# Mutating a nanobody against the protein component of ribonuclease P

The target is the protein component of ribonuclease P from Acidithiobacillaceae; the sequence shown may be one domain of it. The protein works alongside an RNA partner to mature transfer RNA.

Target sequence: MTAKAQPHGFERRYRLRHKAEIRRTLSEGRKRSFPELACYVLANDRGFARLGLAVSRKVGNAVLRNRVKRRLREAFRQSPWRDQGKDLMVVAKPASAQGSYQTLSMRVDAVLRP

The site combines two kinds of surface. One is strongly basic, with K19 and R23 on a helix, R30, K31 and R32 on a strand, and K58 and K93 nearby. The other is less polar, with I22 and L26 on the helix and A38, Y40, M89 and V91 on strands.

The binder is a nanobody, a single antibody domain that reaches its target mainly through three loops, CDR1, CDR2 and CDR3. Numbering simply runs along each chain from its first residue.

Starting nanobody: QVQLVESGGGLVQAGGSLRLSCAASGSGSGFDDSGWYRQAPGKQRELVAVIVENDYIMYADSVEGRSTISSDNAKNTVYLQLSSLKPEDTAVYYCNARSKRNRYSPDLEDYWGQGTQVTVSS

Predicted complex (target, then binder):
């Protein structure tokens, strides 16, 4: 019986983290702007979605920023559209710290949905 | 209607510096995103620097460490400072901005300037 790969390895494949890929998504991707989030979407050929996050200090202190990051990652994990071949870069706005999880989840679903 | 006008290009010796400006005018709201791109002869247009949401900045690897993008919201102007210029920086530099088509749409449109030539002599 072969042990399953660690959760960090699995989670990392769904992360948009290389600078060149982030730059490409921000520059070539389609942008949709909501009160809480600016979302940039670029098609990929991987057969699954990847998520990158930018949560700057204007969103709030480290506790608030980390909460926003956790909520966005969870919204992404729970999305029924994770199998879409889309690279998603999410730039959080200050309102994301005030928003509900449900609102953030609806935004993520809206941009991943075909 | 947004119009973008670049200035500050020209001929400069290798090792020199140059400051590009991009002034926005028109009836639209201000920029959501702005950036600089360049295109050398025979090559595809490439990103140089971008500011998204007036906060998050990314640079191309080729200019990181020797370029600075900034904005002056009061003047509706975006700047690109280039230093330690090299002959491979020779290109037409284009300003890009993204702004909402109208206040009711989440979708943004891209606007481009006509470009300004930068030529770096050896």
């Amino acid at each position: 019986m072969t042990a399953k790969a660690q959760p960090h390895g699995f989670e990392r494949r769904y992360r948009l983290r290389h600078k060149a890929e982030i730059r490409r998504t921000l520059s070539e991707g389609r942008k949709r702007s909501f009160p809480e989030l600016a979302c940039y979407v670029l098609a990929n050929d991987r057969g699954f979605a990847r998520l990158g996050l930018a949560v700057s200090r204007k969103v709030g202190n480290a506790v608030l920023r980390n909460r926003v990051k956790r909520r966005l990652r969870e919204a992404f994990r729970q999305s029924p559209w994770r199998d879409q071949g889309k690279d998603l870069m999410v730039v959080a706005k200050p309102a994301s710290a005030q928003g509900s999880y449900q609102t953030l989840s609806m935004r993520v679903d809206a941009v991943l949905r075909p | 209607q947004v119009q973008l006008v670049e200035s500050g290009g020209g001929l400069v010796q290798a090792g020199g510096s140059l400051r590009l400006s991009c002034a926005a005018s028109g009836s639209g709201s201000g920029f959501d995103d702005s950036g600089w791109y360049r295109q050398a002869p025979g090559k595809q247009r490439e990103l140089v620097a971008v500011i998204v949401e007036n906060d998050y900045i990314m640079y191309a690897d080729s200019v990181e460490g020797r370029s600075t993008i900034s904005s002056d919201n009061a003047k509706n102007t975006v700047y690109l400072q280039l230093s330690s210029l090299k002959p491979e920086d020779t290109a037409v530099y284009y300003c890009n901005a993204r702004s909402k088509r109208n206040r009711y749409s989440p979708d943004l449109e891209d606007y481009w300037g006509q470009g300004t030539q930068v030529t770096v002599s050896s």

Every structure and every ranking here comes from a model's prediction; nothing has been measured at the bench. Each variant is compared with the reference, the best design so far. A variant that ranks better becomes the new reference, and otherwise its mutations are dropped.

## V52K and Y56S

What happens when two CDR2 residues turn polar together, V52 to lysine and Y56 to serine?

The pair is predicted to be harmful. In the reference, V52 packs against the target's Y40, while Y56 lies against L26, A54 and M89. K52 instead hydrogen-bonds to the backbone of L26, and S56 holds no steady contact. The binder also shifts its pose, and D33, L47 and E53 each lose some packing. A likely reason is that small, polar serine cannot replace the broad aromatic face of tyrosine.

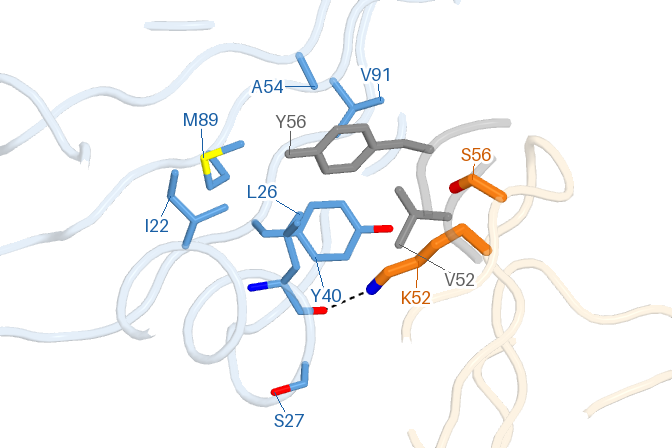
V52K and Y56S near the target's I22, L26, S27, Y40, A54, M89 and V91, with the old side chains in gray, the new ones in orange and the target's residues in blue. Throughout, dashed lines are the polar contacts of just the one model drawn; the description keeps to bonds found in a majority of the models.

## Y59M and K100R

Does it matter if Y59, at the end of CDR2, becomes methionine while K100 in CDR3 becomes arginine?

Predicted binding is essentially unchanged. Y59 reaches the target's R23 through a backbone hydrogen bond, and M59 keeps it. K100 only grazes S33, and so does R100. The one listed loss is L47's packing on R23. Since the bond at 59 comes from the backbone, it probably depends little on which side chain is there.

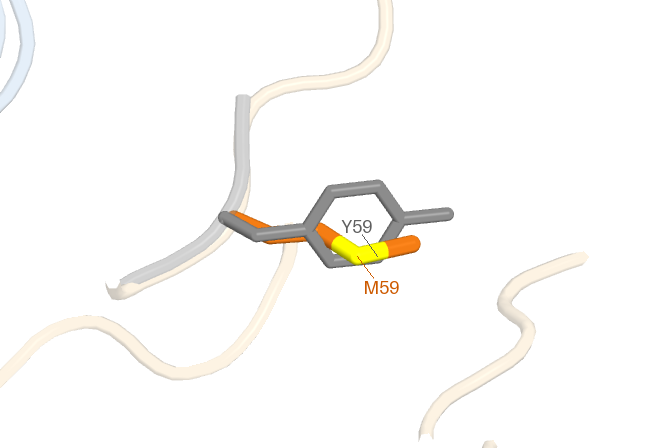
Y59M, with no target residue close enough to be drawn.

## D55E and M58F

Can CDR2 take a longer acid at 55 and an aromatic ring at 58 in the same variant?

These mutations are predicted to be tolerated, ranking about level with the reference. E55 keeps D55's hydrogen bond to S56 and its packing on K58. M58 touches K19, I22, R23 and L26, whereas F58 packs on L26 alone. Nearby, Y56 trades L26 for S56 and V91. Both changes preserve the basic character of the side chain, acidic at 55 and nonpolar at 58, which may be why little is lost.

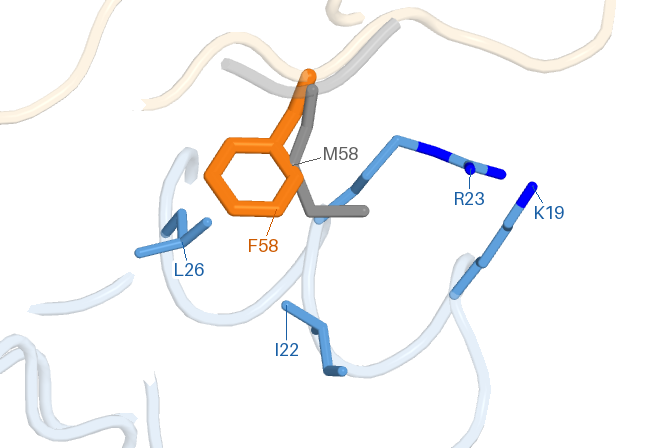
M58F near the target's K19, I22, R23 and L26.

## D55E and Y56G

What if D55E is paired with a glycine at Y56 instead?

This variant ranks worse. E55 still hydrogen-bonds to S56, but its packing moves from K58 to K93. G56 has no steady contact where Y56 had covered L26, A54 and M89. E53 gains a hydrogen bond to S33 and packing on K31, yet gives up A38 and V91. The missing side chain at 56 is the likelier cause, though the two mutations were not tested apart.

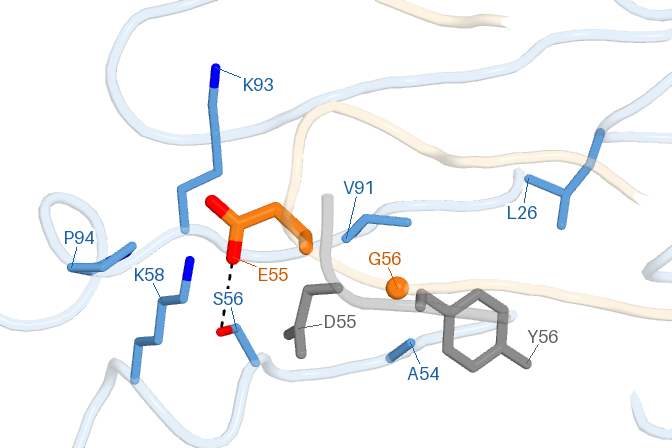
D55E and Y56G near the target's L26, A54, S56, K58, V91, K93 and P94.

## V52R and R98G

How does the interface respond when V52 in CDR2 gains a positive charge and R98 in CDR3 loses its side chain?

The combination is predicted to be severely damaging. In the reference, V52 packs on Y40, and the side chain of R98 hydrogen-bonds to the backbone of L26 and S27. The model does not settle on a trustworthy pose for this variant, so its new contacts cannot be read. Glycine has no side chain with which to make R98's bonds, but the share of harm due to each mutation stays open.

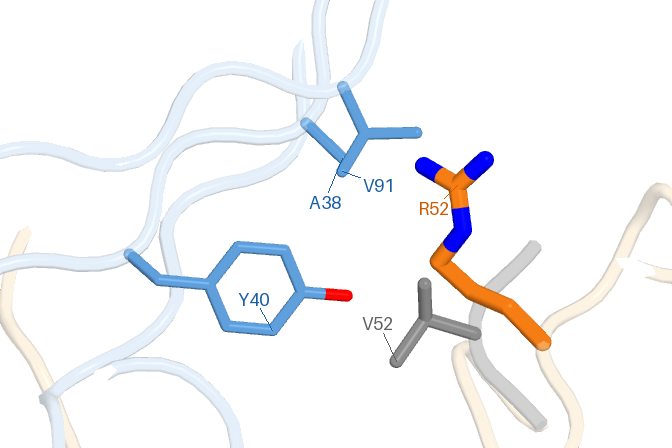
V52R laid onto the earlier design's pose, near the target's A38, Y40 and V91.

## D33Y and D55W

Could large aromatic rings stand in for two aspartates, D33 in CDR1 and D55 in CDR2?

Predicted binding is reduced. D33 forms a salt bridge with K31, hydrogen-bonds to Y40 and packs on both. Y33 keeps only the packing on Y40 and adds L26. W55 gives up D55's hydrogen bond to S56 and its contact with K58, packing instead on A54, V55, S56 and V91. The new contacts are plentiful, but two negative charges have gone from beside a basic surface, which plausibly costs more than the rings return.

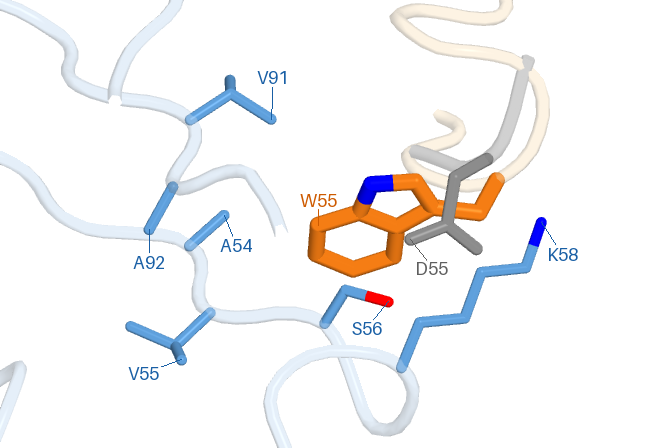
D55W near the target's A54, V55, S56, K58, V91 and A92.

## Y56K and P106E

Is a lysine at CDR2's Y56 workable when P106 in CDR3 becomes glutamate?

The variant ranks worse. K56 touches only L26, losing A54 and M89, and M58 lets go of K19 and I22. E106, by contrast, looks productive: it keeps P106's backbone pairing with S33, adds a salt bridge with R32 and packs on F34. The gains at 106 do not rescue the ranking, perhaps because lysine brings positive charge to an already basic site.

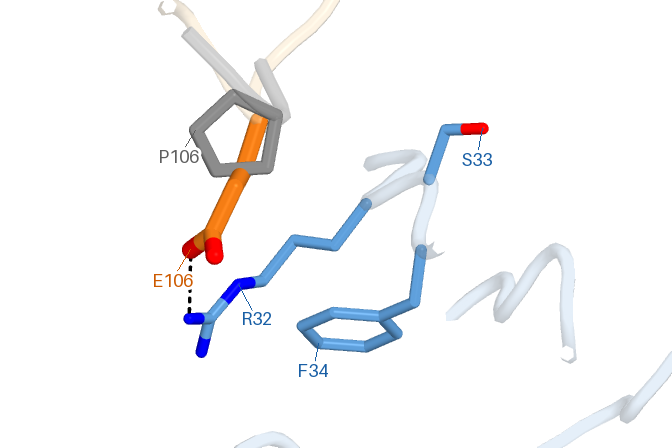
P106E near the target's R32, S33 and F34.

## D33Y and E53D

What follows when D33 becomes tyrosine again, this time with E53 in CDR2 shortened to aspartate?

It ranks far worse. In the reference, D33 and E53 both form salt bridges with K31. E53 also packs on A38 and V91 and makes a backbone hydrogen bond to K58. No pose of the variant is reliable enough to show what replaces these contacts. E53D keeps its charge but is shorter, and D33Y loses its charge altogether; the pair does not show which matters more.

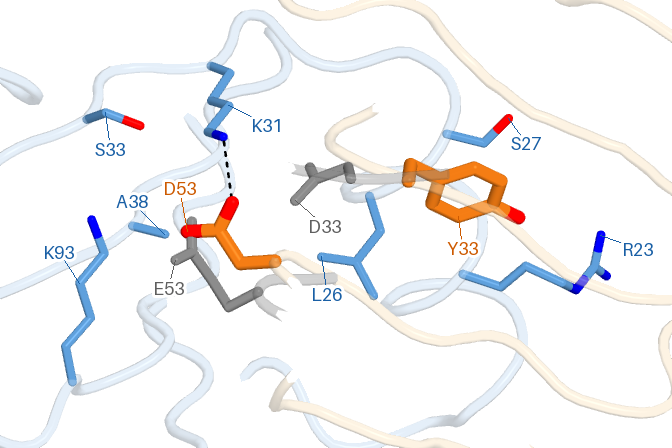
E53D and D33Y near the target's R23, L26, S27, K31, S33, A38 and K93.

## N54G and D110P

Can mutations away from the contact surface matter, with N54 in CDR2 becoming glycine and D110 in CDR3 becoming proline?

Here predicted binding is improved, and both mutations carry forward into the new reference. Neither position steadily touches the target before or after. The differences appear elsewhere in CDR3: Y104 packs on F34, while S105 and D107 form backbone pairings with S33 and K31. In exchange, R98 loses its bonds to the backbone of L26 and S27. Glycine loosens a chain and proline stiffens it, so altered loop shape is a reasonable guess, but the credit cannot be divided.

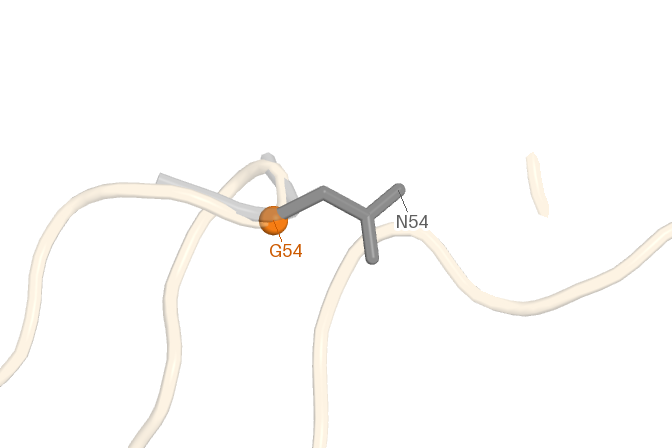
N54G, with no target residue close enough to be drawn.

## Y56K and Y59R

With the updated reference, what do two new positive charges do in CDR2, lysine at Y56 and arginine at Y59?

They are predicted to be very harmful together. K56 keeps contact with A54 but not with L26 or M89. R59 retains the backbone hydrogen bond to R23. Around them, E53 loses its backbone bond to K58 and its packing on V91, and M58 loses K19. Added positive charge beside so many lysines and arginines is a plausible reason.

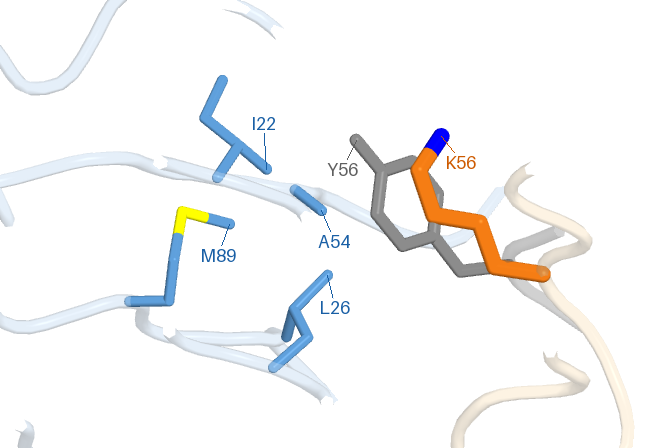
Y56K near the target's I22, L26, A54 and M89.

## Y56L and M58F

If position 56 stays nonpolar but loses its ring, and M58 gains one, does CDR2 still work?

The exchange is predicted to be harmless, with no real change in rank. L56 makes only glancing contact with A54, V55, S56 and V91. F58 packs on L26, where M58 had touched K19, I22 and R23. E53's backbone bond to K58 disappears. Keeping both side chains nonpolar may be enough here, even with thinner contacts.

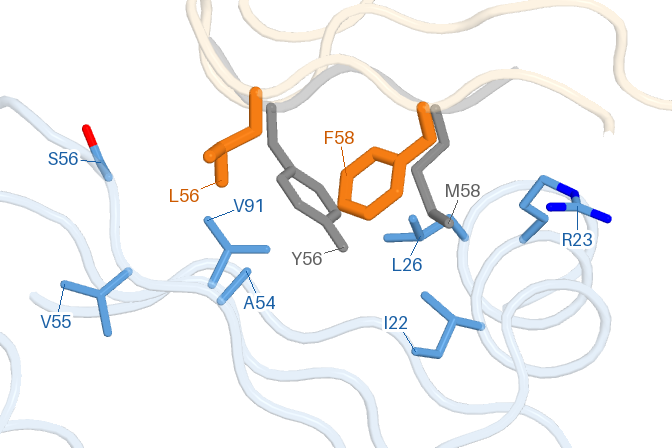
M58F and Y56L near the target's I22, R23, L26, A54, V55, S56 and V91.

## D33I and L108E

What happens when CDR1 swaps an acid for a greasy residue at D33, while CDR3 does the reverse at L108?

The variant ranks worse. I33 has no steady contact, so D33's salt bridge with K31 and hydrogen bond to Y40 are gone. L108 packs on K31 and pairs with it backbone to backbone; E108 instead makes a backbone hydrogen bond to R30. E53 and R98 lose contacts too, while V50, E53 and Y56 pick up others. Isoleucine cannot offer the charge that K31 had met, a likely part of the cost.

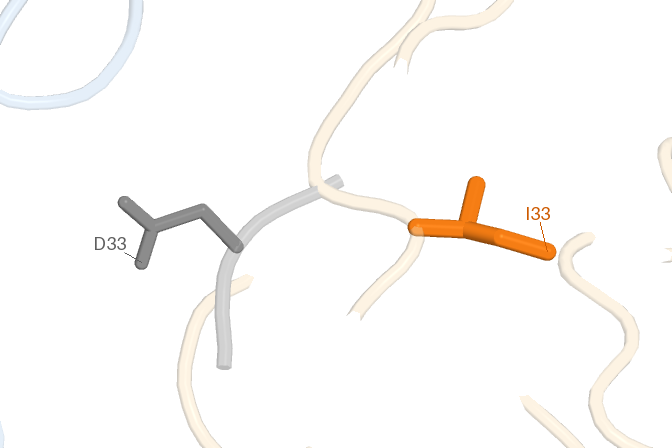
D33I, with the old binder laid onto the new pose and no target residue close enough to be drawn.

## D55R and R101P

How does the site receive a reversed charge at D55 in CDR2, alongside proline at R101 in CDR3?

Together they are predicted to be strongly damaging. D55 hydrogen-bonds to S56 and packs on K58. R55 still packs on K58, but now sets like charge against like. R101 only brushed S33 and K93, and P101 touches nothing steadily. The pose shifts, and E53 finds a salt bridge with K93 while losing A38 and its backbone bond to K58. Repulsion at K58 is a sensible suspect, with the proline's part unresolved.

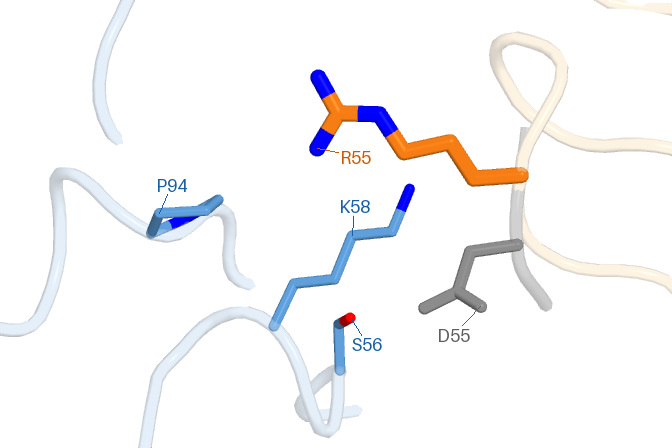
D55R near the target's S56, K58 and P94.

## Y59Q and P106E

Does glutamate at P106 fare differently when its partner is glutamine at Y59?

Predicted binding is about the same as the reference's. Q59 keeps the backbone hydrogen bond to R23. P106 only skims K31 and R32, while E106 forms a salt bridge with R32. That opposite charges attract is certain enough, but the extra contact brings no visible gain in rank, and the contacts do not say why.

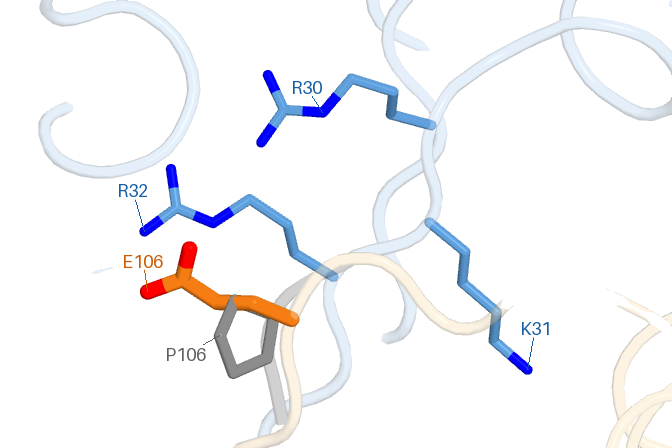
P106E near the target's R30, K31 and R32.

## L108V and E109D

What do two modest trims at the end of CDR3 do, leucine to valine at 108 and glutamate to aspartate at 109?

This variant ranks better and becomes the reference, so L108V and E109D join N54G and D110P. V108 preserves both of L108's contacts with K31, the packing and the backbone pairing. Position 109 touches nothing steadily in either form, and D107 loses its backbone pairing with K31. Nothing in these contacts accounts for the improvement, and the two mutations cannot be separated.

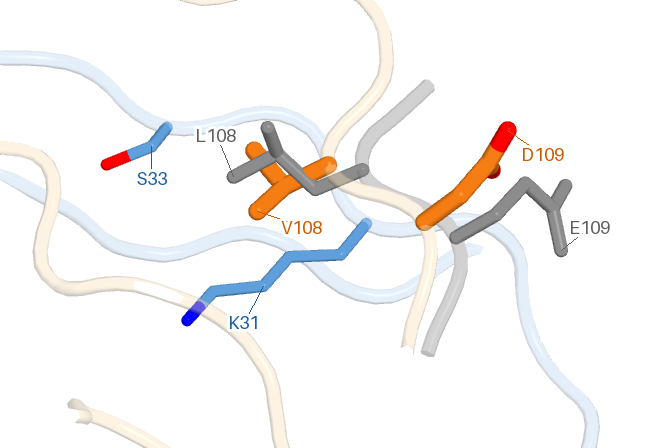
L108V and E109D near the target's K31 and S33.

## Y56L and D107E

Against this newer reference, can Y56 become leucine while D107 in CDR3 grows into glutamate?

The change is predicted to be badly damaging. Y56 packs on L26, whereas L56 barely meets L26 and A54. E107 keeps D107's salt bridge with R30 and packs on it as well, and D32 gains a salt bridge with K31. Against that, D55 loses K58, Y104 loses F34 and R101 loses a backbone hydrogen bond to K93. The scattered losses fit the drop, but do not reveal which mutation begins them.

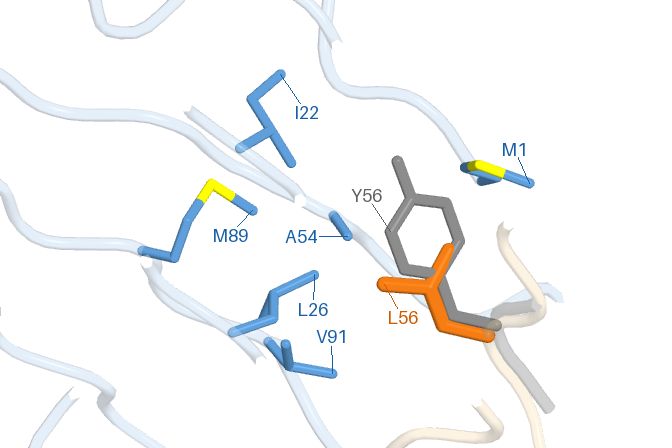
Y56L near the target's M1, I22, L26, A54, M89 and V91.

## D32E and M58F

What if D32 in CDR1 is lengthened to glutamate and M58 becomes phenylalanine?

Predicted binding is greatly reduced. E32 gains a salt bridge with K31, which D32 barely touched. F58 packs on R23 and L26 in place of I22 and R23. However, D33 loses its packing on K31, Y56 leaves L26 for S56 and V91, and R101 loses its backbone bond to K93. E32 may compete with D33 for the same lysine, though the contacts alone hardly explain so large a fall.

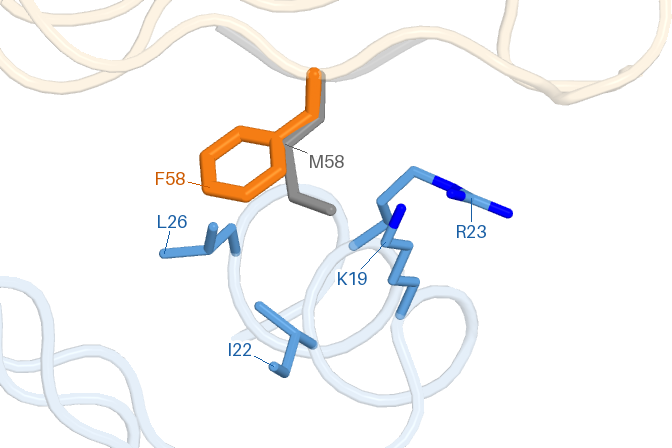
M58F near the target's K19, I22, R23 and L26.

## The design that stands

The best-ranked design is the starting nanobody with N54G, D110P, L108V and E109D, and it ranks far better than the start.

Final nanobody: QVQLVESGGGLVQAGGSLRLSCAASGSGSGFDDSGWYRQAPGKQRELVAVIVEGDYIMYADSVEGRSTISSDNAKNTVYLQLSSLKPEDTAVYYCNARSKRNRYSPDVDPYWGQGTQVTVSS

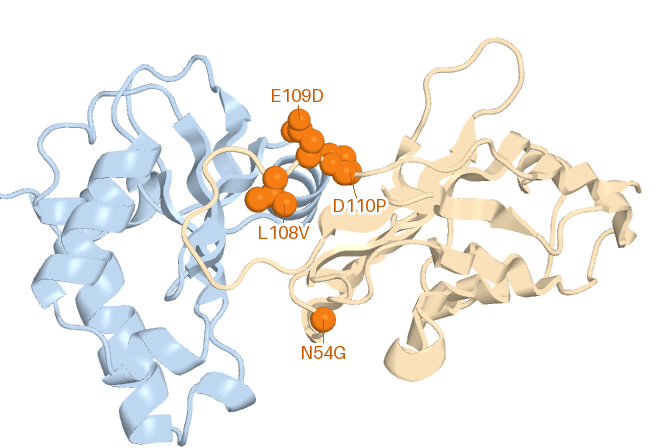
The whole final complex, with the target in pale blue, the binder in pale orange and the side chains that differ from the start as orange spheres.

## What this target wants from a binder

The predictions favor acids facing the basic surface. In the final model, D33 and E53 both pair with the target's K31, D61 with R23, E64 with K19 and D107 with R30. All three variants that replace D33 rank worse, so keeping aspartate there is the safer choice, although each carried a second mutation. E53 was altered only once, in a pair that ranks far worse. At 55, an acid suits the neighborhood of S56 and K58: glutamate is tolerated in one pair, while the variants with tryptophan or arginine do worse.

The nonpolar patch around L26 favors a sizeable, uncharged side chain at 56. Variants with serine, glycine or lysine there all rank worse. Leucine is tolerated in one pairing but not in another, so tyrosine remains the safer choice. Position 58 accepts methionine, and phenylalanine holds level in two of its three variants. V52 is best left nonpolar, since both variants giving it a positive charge do worse, always with a second mutation present.

At 59 the contact with R23 comes from the backbone. Methionine and glutamine are tolerated, while arginine appears only in a pair that does much worse. In CDR3, valine at 108 keeps the contacts with K31. Glutamate at 106 can reach R32, but shows no benefit in rank.

What to avoid, then, is extra positive charge in CDR2, loss of the acids that face K31, and small or polar replacements at 56. The improvements also suggest looking beyond direct contacts, because three of the four retained mutations sit at positions that never steadily touch the target.